Researcher: The target is a glycosyltransferase 2-like domain-containing protein, or possibly one domain of it. Its sequence is: MRRVVRAPWELLKGAFGWLVLFELRNKVLLAPSALRLRRFESAEVRRLAPATAALPTALVATVIATHRRPDALRAAVRSALAQTVRDQVVIVVDDGAGLPELPDDPRLFAVSLARNTAVAGVVRNVGIRLTRSRYVAFLDDDNLWEPDHLERALAVLDSPGGPDGIYTALRRVLPDGTERDTLSVSFDRHRAARESFLDTNAFVARRTDTLHFSRLRRTPKVLPREDWELVHRYSRAHEVRHIPQATVRYLVNPGSYYTTWSG

The starting binder is this nanobody, numbered sequentially along the chain: QVQLVESGGGLVQAGGSLRLSCAASGSIFNINSMGWYRQAPGKQRELVAAIFRSGSTDYADSVKGRFTISRDNAKNTVYLQMNSLKPGDTAVYYCNLRKNTARAMENYWGQGTQVTVSS

Here is the predicted structure of the unmutated complex.
Amino acid sequence: MRRVVRAPWELLKGAFGWLVLFELRNKVLLAPSALRLRRFESAEVRRLAPATAALPTALVATVIATHRRPDALRAAVRSALAQTVRDQVVIVVDDGAGLPELPDDPRLFAVSLARNTAVAGVVRNVGIRLTRSRYVAFLDDDNLWEPDHLERALAVLDSPGGPDGIYTALRRVLPDGTERDTLSVSFDRHRAARESFLDTNAFVARRTDTLHFSRLRRTPKVLPREDWELVHRYSRAHEVRHIPQATVRYLVNPGSYYTTWSG
Amino acid sequence: QVQLVESGGGLVQAGGSLRLSCAASGSIFNINSMGWYRQAPGKQRELVAAIFRSGSTDYADSVKGRFTISRDNAKNTVYLQMNSLKPGDTAVYYCNLRKNTARAMENYWGQGTQVTVSS
């Protein structure tokens, strides 16, 4: 009888969740820059708060981080403004490049950071901290929402016994417009410790003290990503539920955030 | 530090025409857009038409084909030509200017001009 022997390391990775172990390492290695970025983030929130003083309280705030992608940003902003849910504010946070021409809508607000941070988490946190909605949603500046994205999210979140956060399914599409695949994975904490299956474009959550992104400056090679870290940490304190309908178009292209954000 | 002066509102019979004007003065650099919003009693303010720095335009579906926005860059003035007016077009019309500063996008509003369309 032949016996398959696994290396002890493989058993440890299965037991502890490799993404959790990698993130612990990232926190240690990147701590000094994360502290500097936290201080910068707080200073920018204070500096920008007067520019958003007229920002209304809404049911949901949509945070869109951007850097030097004006055409994609305009399409993303239009998809957010076109939601069937009208009780929304949309805040664009530019990572130090300057604001481009944007659609004309009374729910749309835009601010620019004093410099390029190259850290999407910090940029998104400024948007979170400048808004005062019950719910927060996130959209990348190169992706699109279907018109019913917020409607489907809020139907679950804002119901009796509803969860604190949801994520929908998303379709990944190629530059020629063809669908590559659909990401639709039920929530499982054990799986979450070992793999990433959620994207912030699909995530909508109740505003709590835990709803913030990591300030770690992650290069493209550093795993796990800020999306995973937010939802993994949020899910320890709050209920997160999957909505299996695809309401996000994720555009797979070379101009994505990770290829052009670093300035 | 941006001032918007509106003119051209009034009373008109259904099917008639009006032309609204909005002259902008002050610190009018880096304009994102200028445009017109309207607010009827008991309703929220809605976009009617906008003209962007690029020259492109946007219209509410309810006015498309009847209203035309235009801009005179020499006078920093936008116009709204309103044709085939309907009683449903009755509202206070506000001029809006949005500009991008180094810090944020800023909004400026006129005081509004009444448009009343009688049946």

Where does it sit?

Modeller: Every structure and binding outcome here is computed rather than measured. The site comprises an acidic loop, the following strand and a nearby helix. Binder S33, Y37, A50, F52 and R98 surround target D104 in the loop, while CDR3 pairs its backbone with strand residues A110 and S112.

Researcher: Is binding impaired by S33R, in the binder's CDR1?

Modeller: Yes, severely, in the prediction. Serine hydrogen-bonds to target D104. Arginine offers a complementary charge but may be too long, and the variant has no reliable placement.

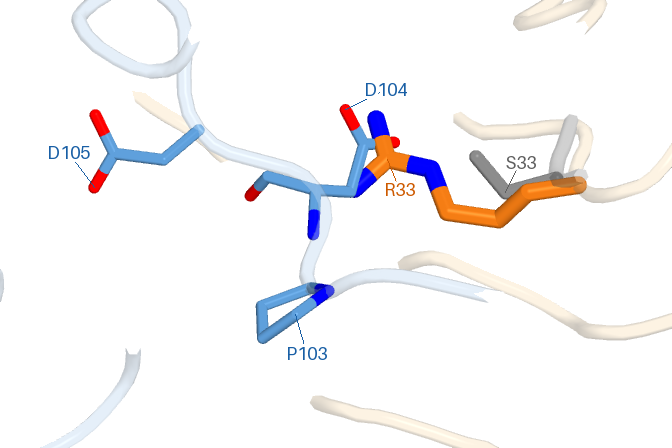
S33R overlaid on the earlier pose, with the old side chain gray, the new one orange, and target P103, D104 and D105 blue. The close-ups each come from a single predicted structure, whose polar contacts are dashed; some don't hold up in repeat predictions, and the text doesn't count them.

Researcher: Can S33V out-bind the current lead, still the starting design?

Modeller: No, it is predicted to fall far short, with no convincing pose. Valine is small but cannot replace the hydrogen bond to target D104. Both substitutions suggest that this pose needs serine's compact hydroxyl.

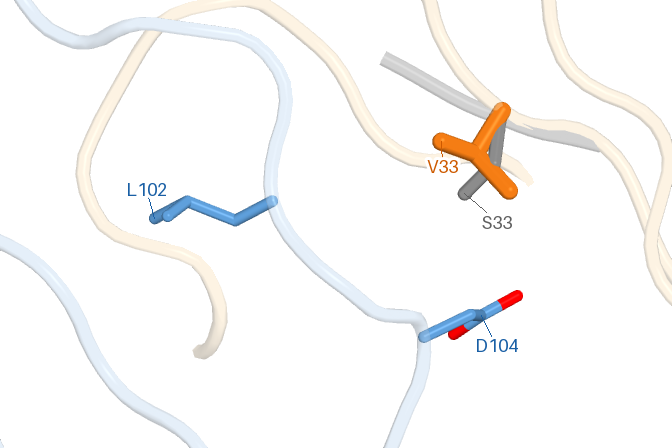
S33V overlaid on the earlier pose, beside target L102 and D104.

Researcher: Is S54I, in CDR2, a predicted improvement?

Modeller: No, a large step backward. Serine only grazes target E101, yet isoleucine leaves the docking uncertain. A hydrophobic group may suit this acidic neighbourhood poorly.

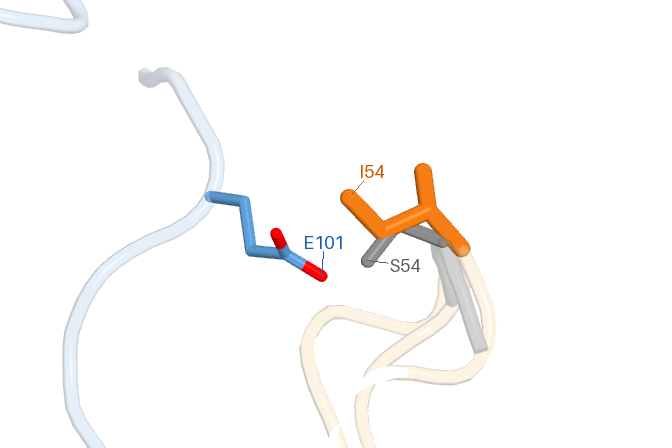
S54I beside target E101.

Researcher: True or false: R53M, also in CDR2, changes binding very little.

Modeller: False; predicted binding deteriorates sharply. Arginine has only marginal contact with target E101, but methionine yields no dependable pose. Perhaps the positive charge attracts the acidic loop from a distance.

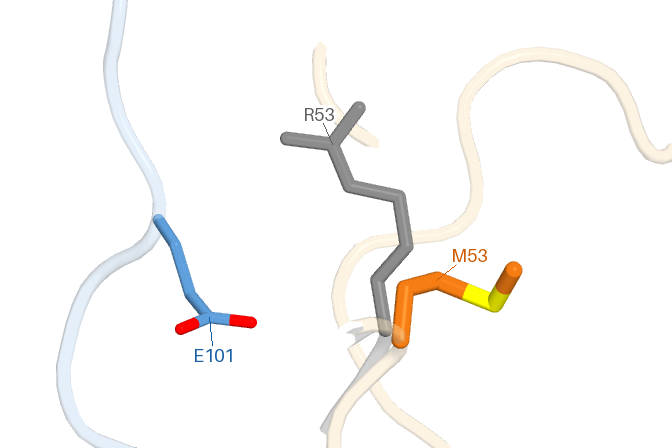
R53M overlaid on the earlier pose, near target E101.

Researcher: Does R103T, in CDR3, strengthen, weaken or preserve binding?

Modeller: Roughly preserves it, by this estimate, so the current lead stays. Threonine keeps the backbone hydrogen bond to target S112 but loses arginine's packing against target L48. The pose shifts: binder Y37 and Q44 gain contacts with target P56 and T57, while binder N32 and S33 lose theirs with the acidic loop. These changes may cancel out.

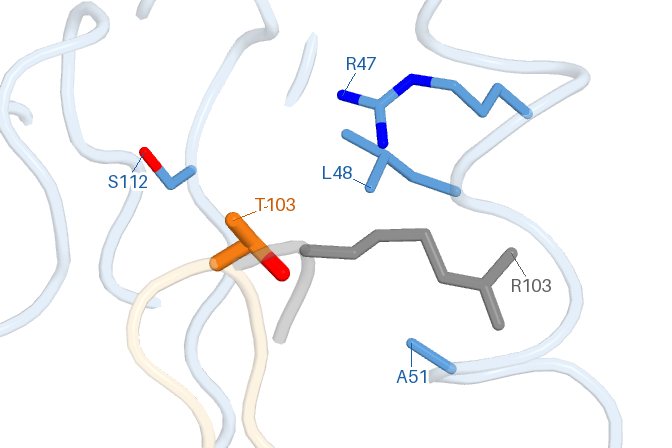
R103T with target R47, L48, A51 and S112.

Researcher: Does A102P, next door, impair binding?

Modeller: Not at all; predicted binding is enhanced, and this design becomes the current lead. Both residues merely brush target S112, so contacts don't explain the gain. Proline may stiffen CDR3 in a useful shape.

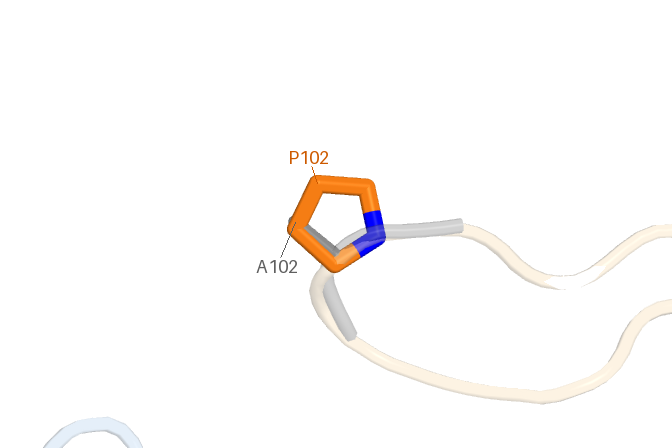
A102P, with no target residue close enough to draw.

Researcher: Can adding N32Y, in CDR1, out-bind that design?

Modeller: Yes, in the prediction, and it is carried forward. Asparagine rests against target E101 and hydrogen-bonds to the L102 backbone. Tyrosine instead bonds to the backbones of target P103 and D105 and lies against D104.

The pose shifts too. Binder S33 and Y37 lose their hydrogen bonds to target D104, while binder Q44, L47 and F52 gain contacts with target T57, P106 and D105, respectively. The benefit may come from both tyrosine's reach and this new seating.

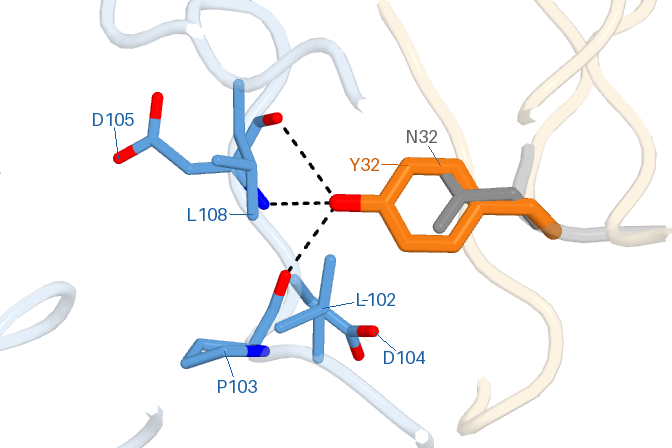
N32Y, with the old binder overlaid on the new pose, beside target L102, P103, D104, D105 and L108.

Researcher: Is T101Y, in CDR3, expected to improve on the current lead?

Modeller: No, it is a major setback. Threonine hardly touches target L99, and tyrosine gives no trustworthy placement. The ring might disturb CDR3's shape, though the contacts don't establish that.

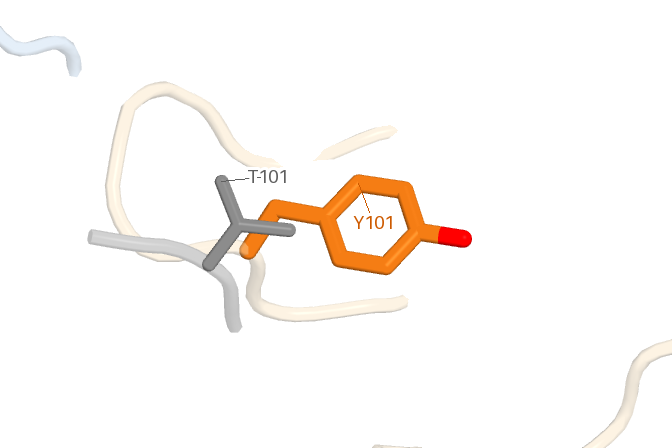
T101Y, with no target residue near enough to show.

Researcher: True or false: R103S makes little difference to binding.

Modeller: False; computed binding improves, and the substitution joins the current lead. Arginine by now makes only the backbone hydrogen bond to target S112, which serine retains, so the contacts offer no explanation. Together with the neutral threonine result in an earlier background, this suggests that the long side chain is dispensable.

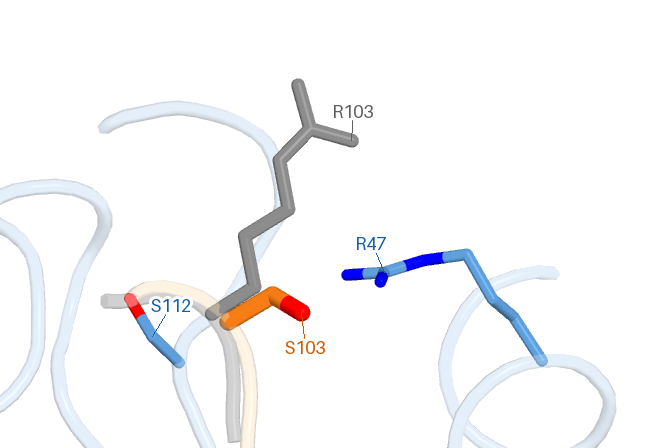
R103S with target R47 and S112.

Researcher: What is your estimate for R98Y, in CDR3: stronger, weaker or unchanged?

Modeller: Much weaker, by this estimate. In the current lead, arginine hydrogen-bonds to the backbones of target P106 and L108 and leans on F109. Tyrosine probably cannot reproduce those bonds, and no clear pose emerges.

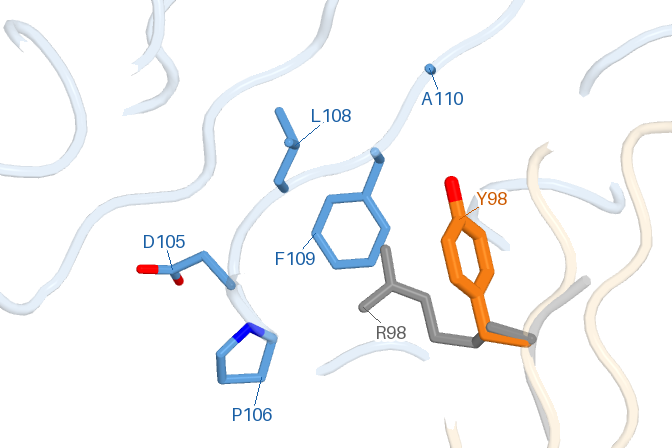
R98Y overlaid on the earlier pose, with target D105, P106, L108, F109 and A110.

Researcher: Is binding impaired by R98P?

Modeller: Yes, heavily, as modelled, and the placement is unreliable. Proline has no donor to replace arginine's bonds to the target backbone, and may also distort the base of CDR3.

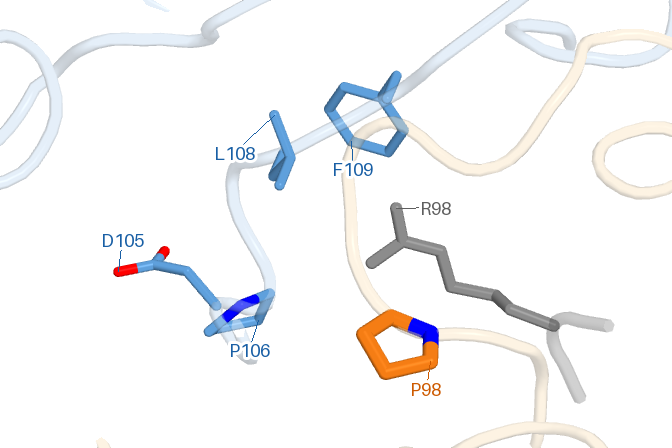
R98P overlaid on the earlier pose, with target D105, P106, L108 and F109.

Researcher: Can T101G out-bind the current lead?

Modeller: No, it ties in the prediction and is not kept. Glycine, like threonine, only skims target L99. Binder S103 gains a hydrogen bond to target R47, while binder P102 loses its backbone bond to target L99, plausibly an even trade.

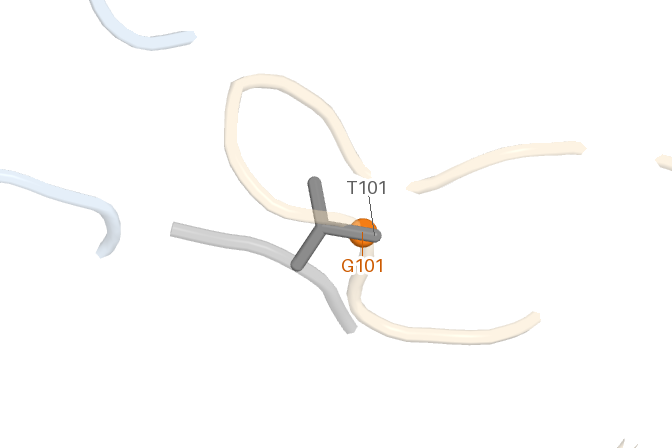
T101G, with no target residue within drawing range.

Researcher: Is A104I, in CDR3, a predicted improvement?

Modeller: No, a step backward. Alanine lightly touches target A51, L99, A110 and V111, whereas isoleucine presses against the helix at L48 and A51. Those hydrophobic partners look suitable, but extra bulk may strain the neighbouring backbone pairing.

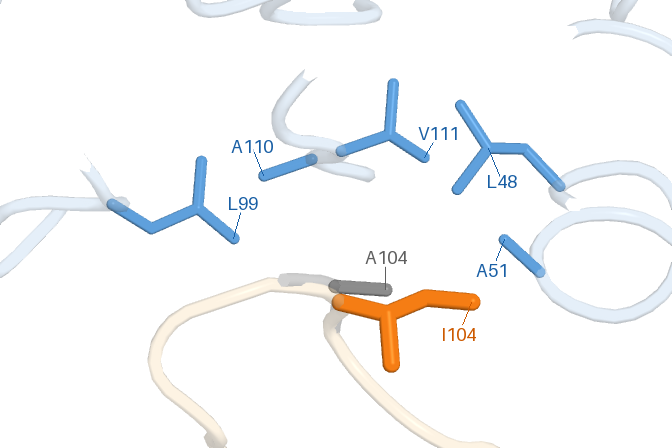
A104I among target L48, A51, L99, A110 and V111.

Researcher: True or false: N107F, later in CDR3, leaves binding much the same.

Modeller: False; modelled binding deteriorates greatly. Asparagine's hydrogen bond to the target A51 backbone gives way to packing against A51 and F109. Binder Y32, Y37 and Q44 also lose contacts with target D104, P56 and T57, suggesting that accommodating the ring unsettles the wider interface.

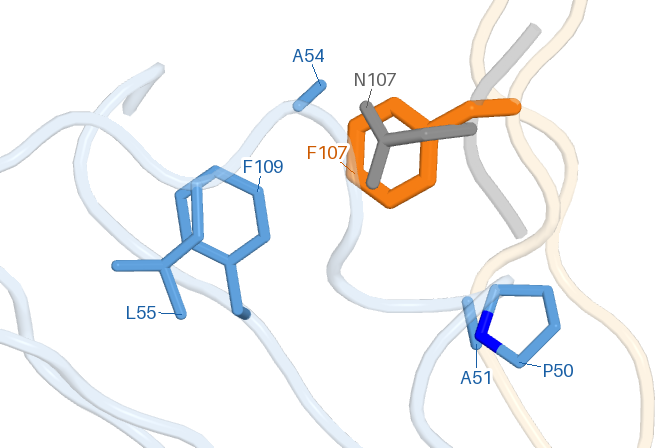
N107F with target P50, A51, A54, L55 and F109.

Researcher: Would A104F strengthen, weaken or preserve binding?

Modeller: Weaken it, by this estimate. Phenylalanine replaces alanine's light touches with packing against target L48, A51 and V111. As with isoleucine, more contact brings a worse result, so the space seems to suit a small residue.

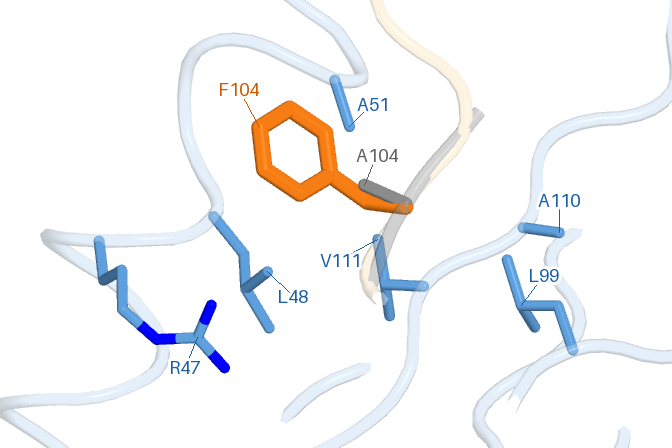
A104F among target R47, L48, A51, L99, A110 and V111.

Researcher: Does F29S, in CDR1, impair binding?

Modeller: No, predicted binding is enhanced, making this the current lead. Neither residue contacts the target consistently, so any explanation is indirect, perhaps a change in how CDR1 settles.

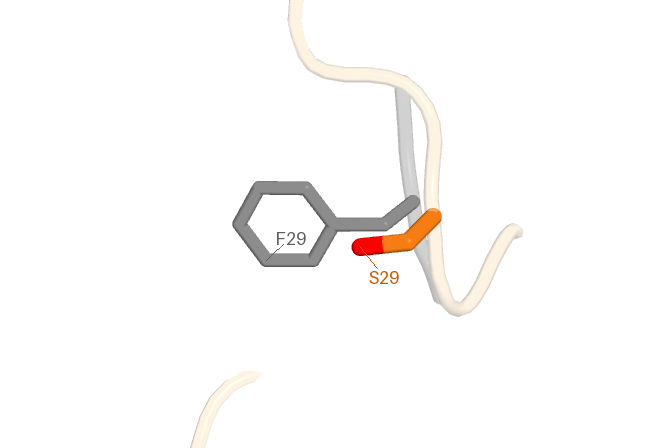
F29S, with no target residue close enough to appear.

Researcher: Can R98W out-bind the current lead?

Modeller: No, it is predicted to fall far short and has no credible pose. Tryptophan could in principle pack against target F109, but it has only one side-chain donor. All three replacements here point to a need for arginine's bonds to target P106 and L108.

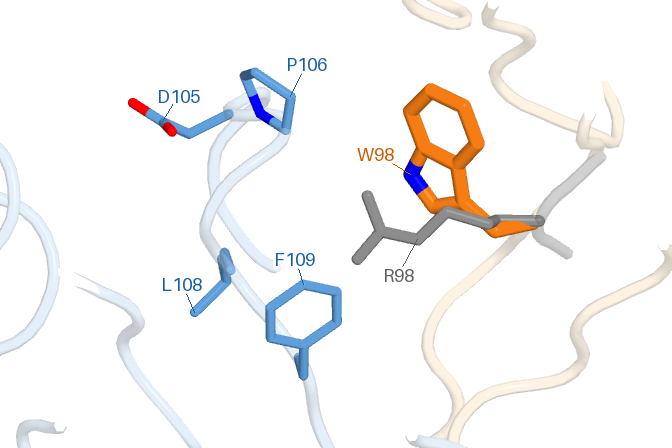
R98W overlaid on the earlier pose, with target D105, P106, L108 and F109.

Researcher: Which design is best overall?

Modeller: The one carrying F29S, N32Y, A102P and R103S. It is predicted to bind far better than the start, with a confidently modelled interface. Its sequence is: QVQLVESGGGLVQAGGSLRLSCAASGSISNIYSMGWYRQAPGKQRELVAAIFRSGSTDYADSVKGRFTISRDNAKNTVYLQMNSLKPGDTAVYYCNLRKNTPSAMENYWGQGTQVTVSS

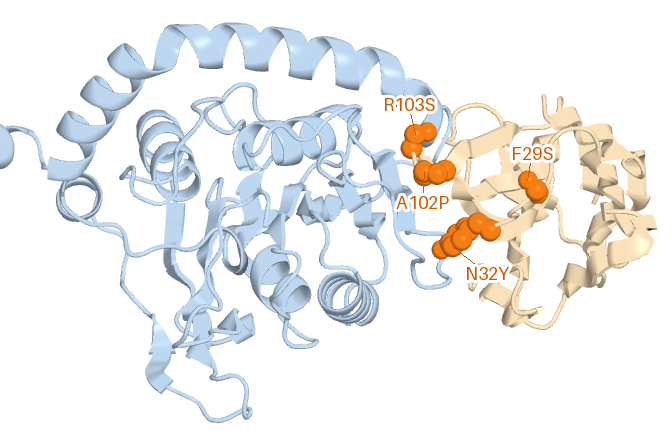
The final complex, with the target pale blue, the binder pale orange and the substituted side chains as orange spheres.

Researcher: What does this target want from a binder?

Modeller: The predictions favor hydrogen bonds to its backbone. Binder P102, S103 and M105 pair backbone to backbone with target L99, S112 and A110, while arginine at binder position 98 and tyrosine at 32 reach the target backbone with their side chains.

Around them, binder F52 lies across the acidic loop, and binder S54 and S56 offer hydroxyls to target D104. Binder Y37, Q44, N107 and W109 cover the target stretch from A51 to T57, though of these only N107 is probed by substitution.

In the binder, the predictions also favor proline at 102, serine at 29 and 103, alanine at 104 and asparagine at 107. They argue against replacing R98 or adding bulk at 101, 104 or 107, even where packing increases. At least in the starting pose, they also favor keeping S33, R53 and S54.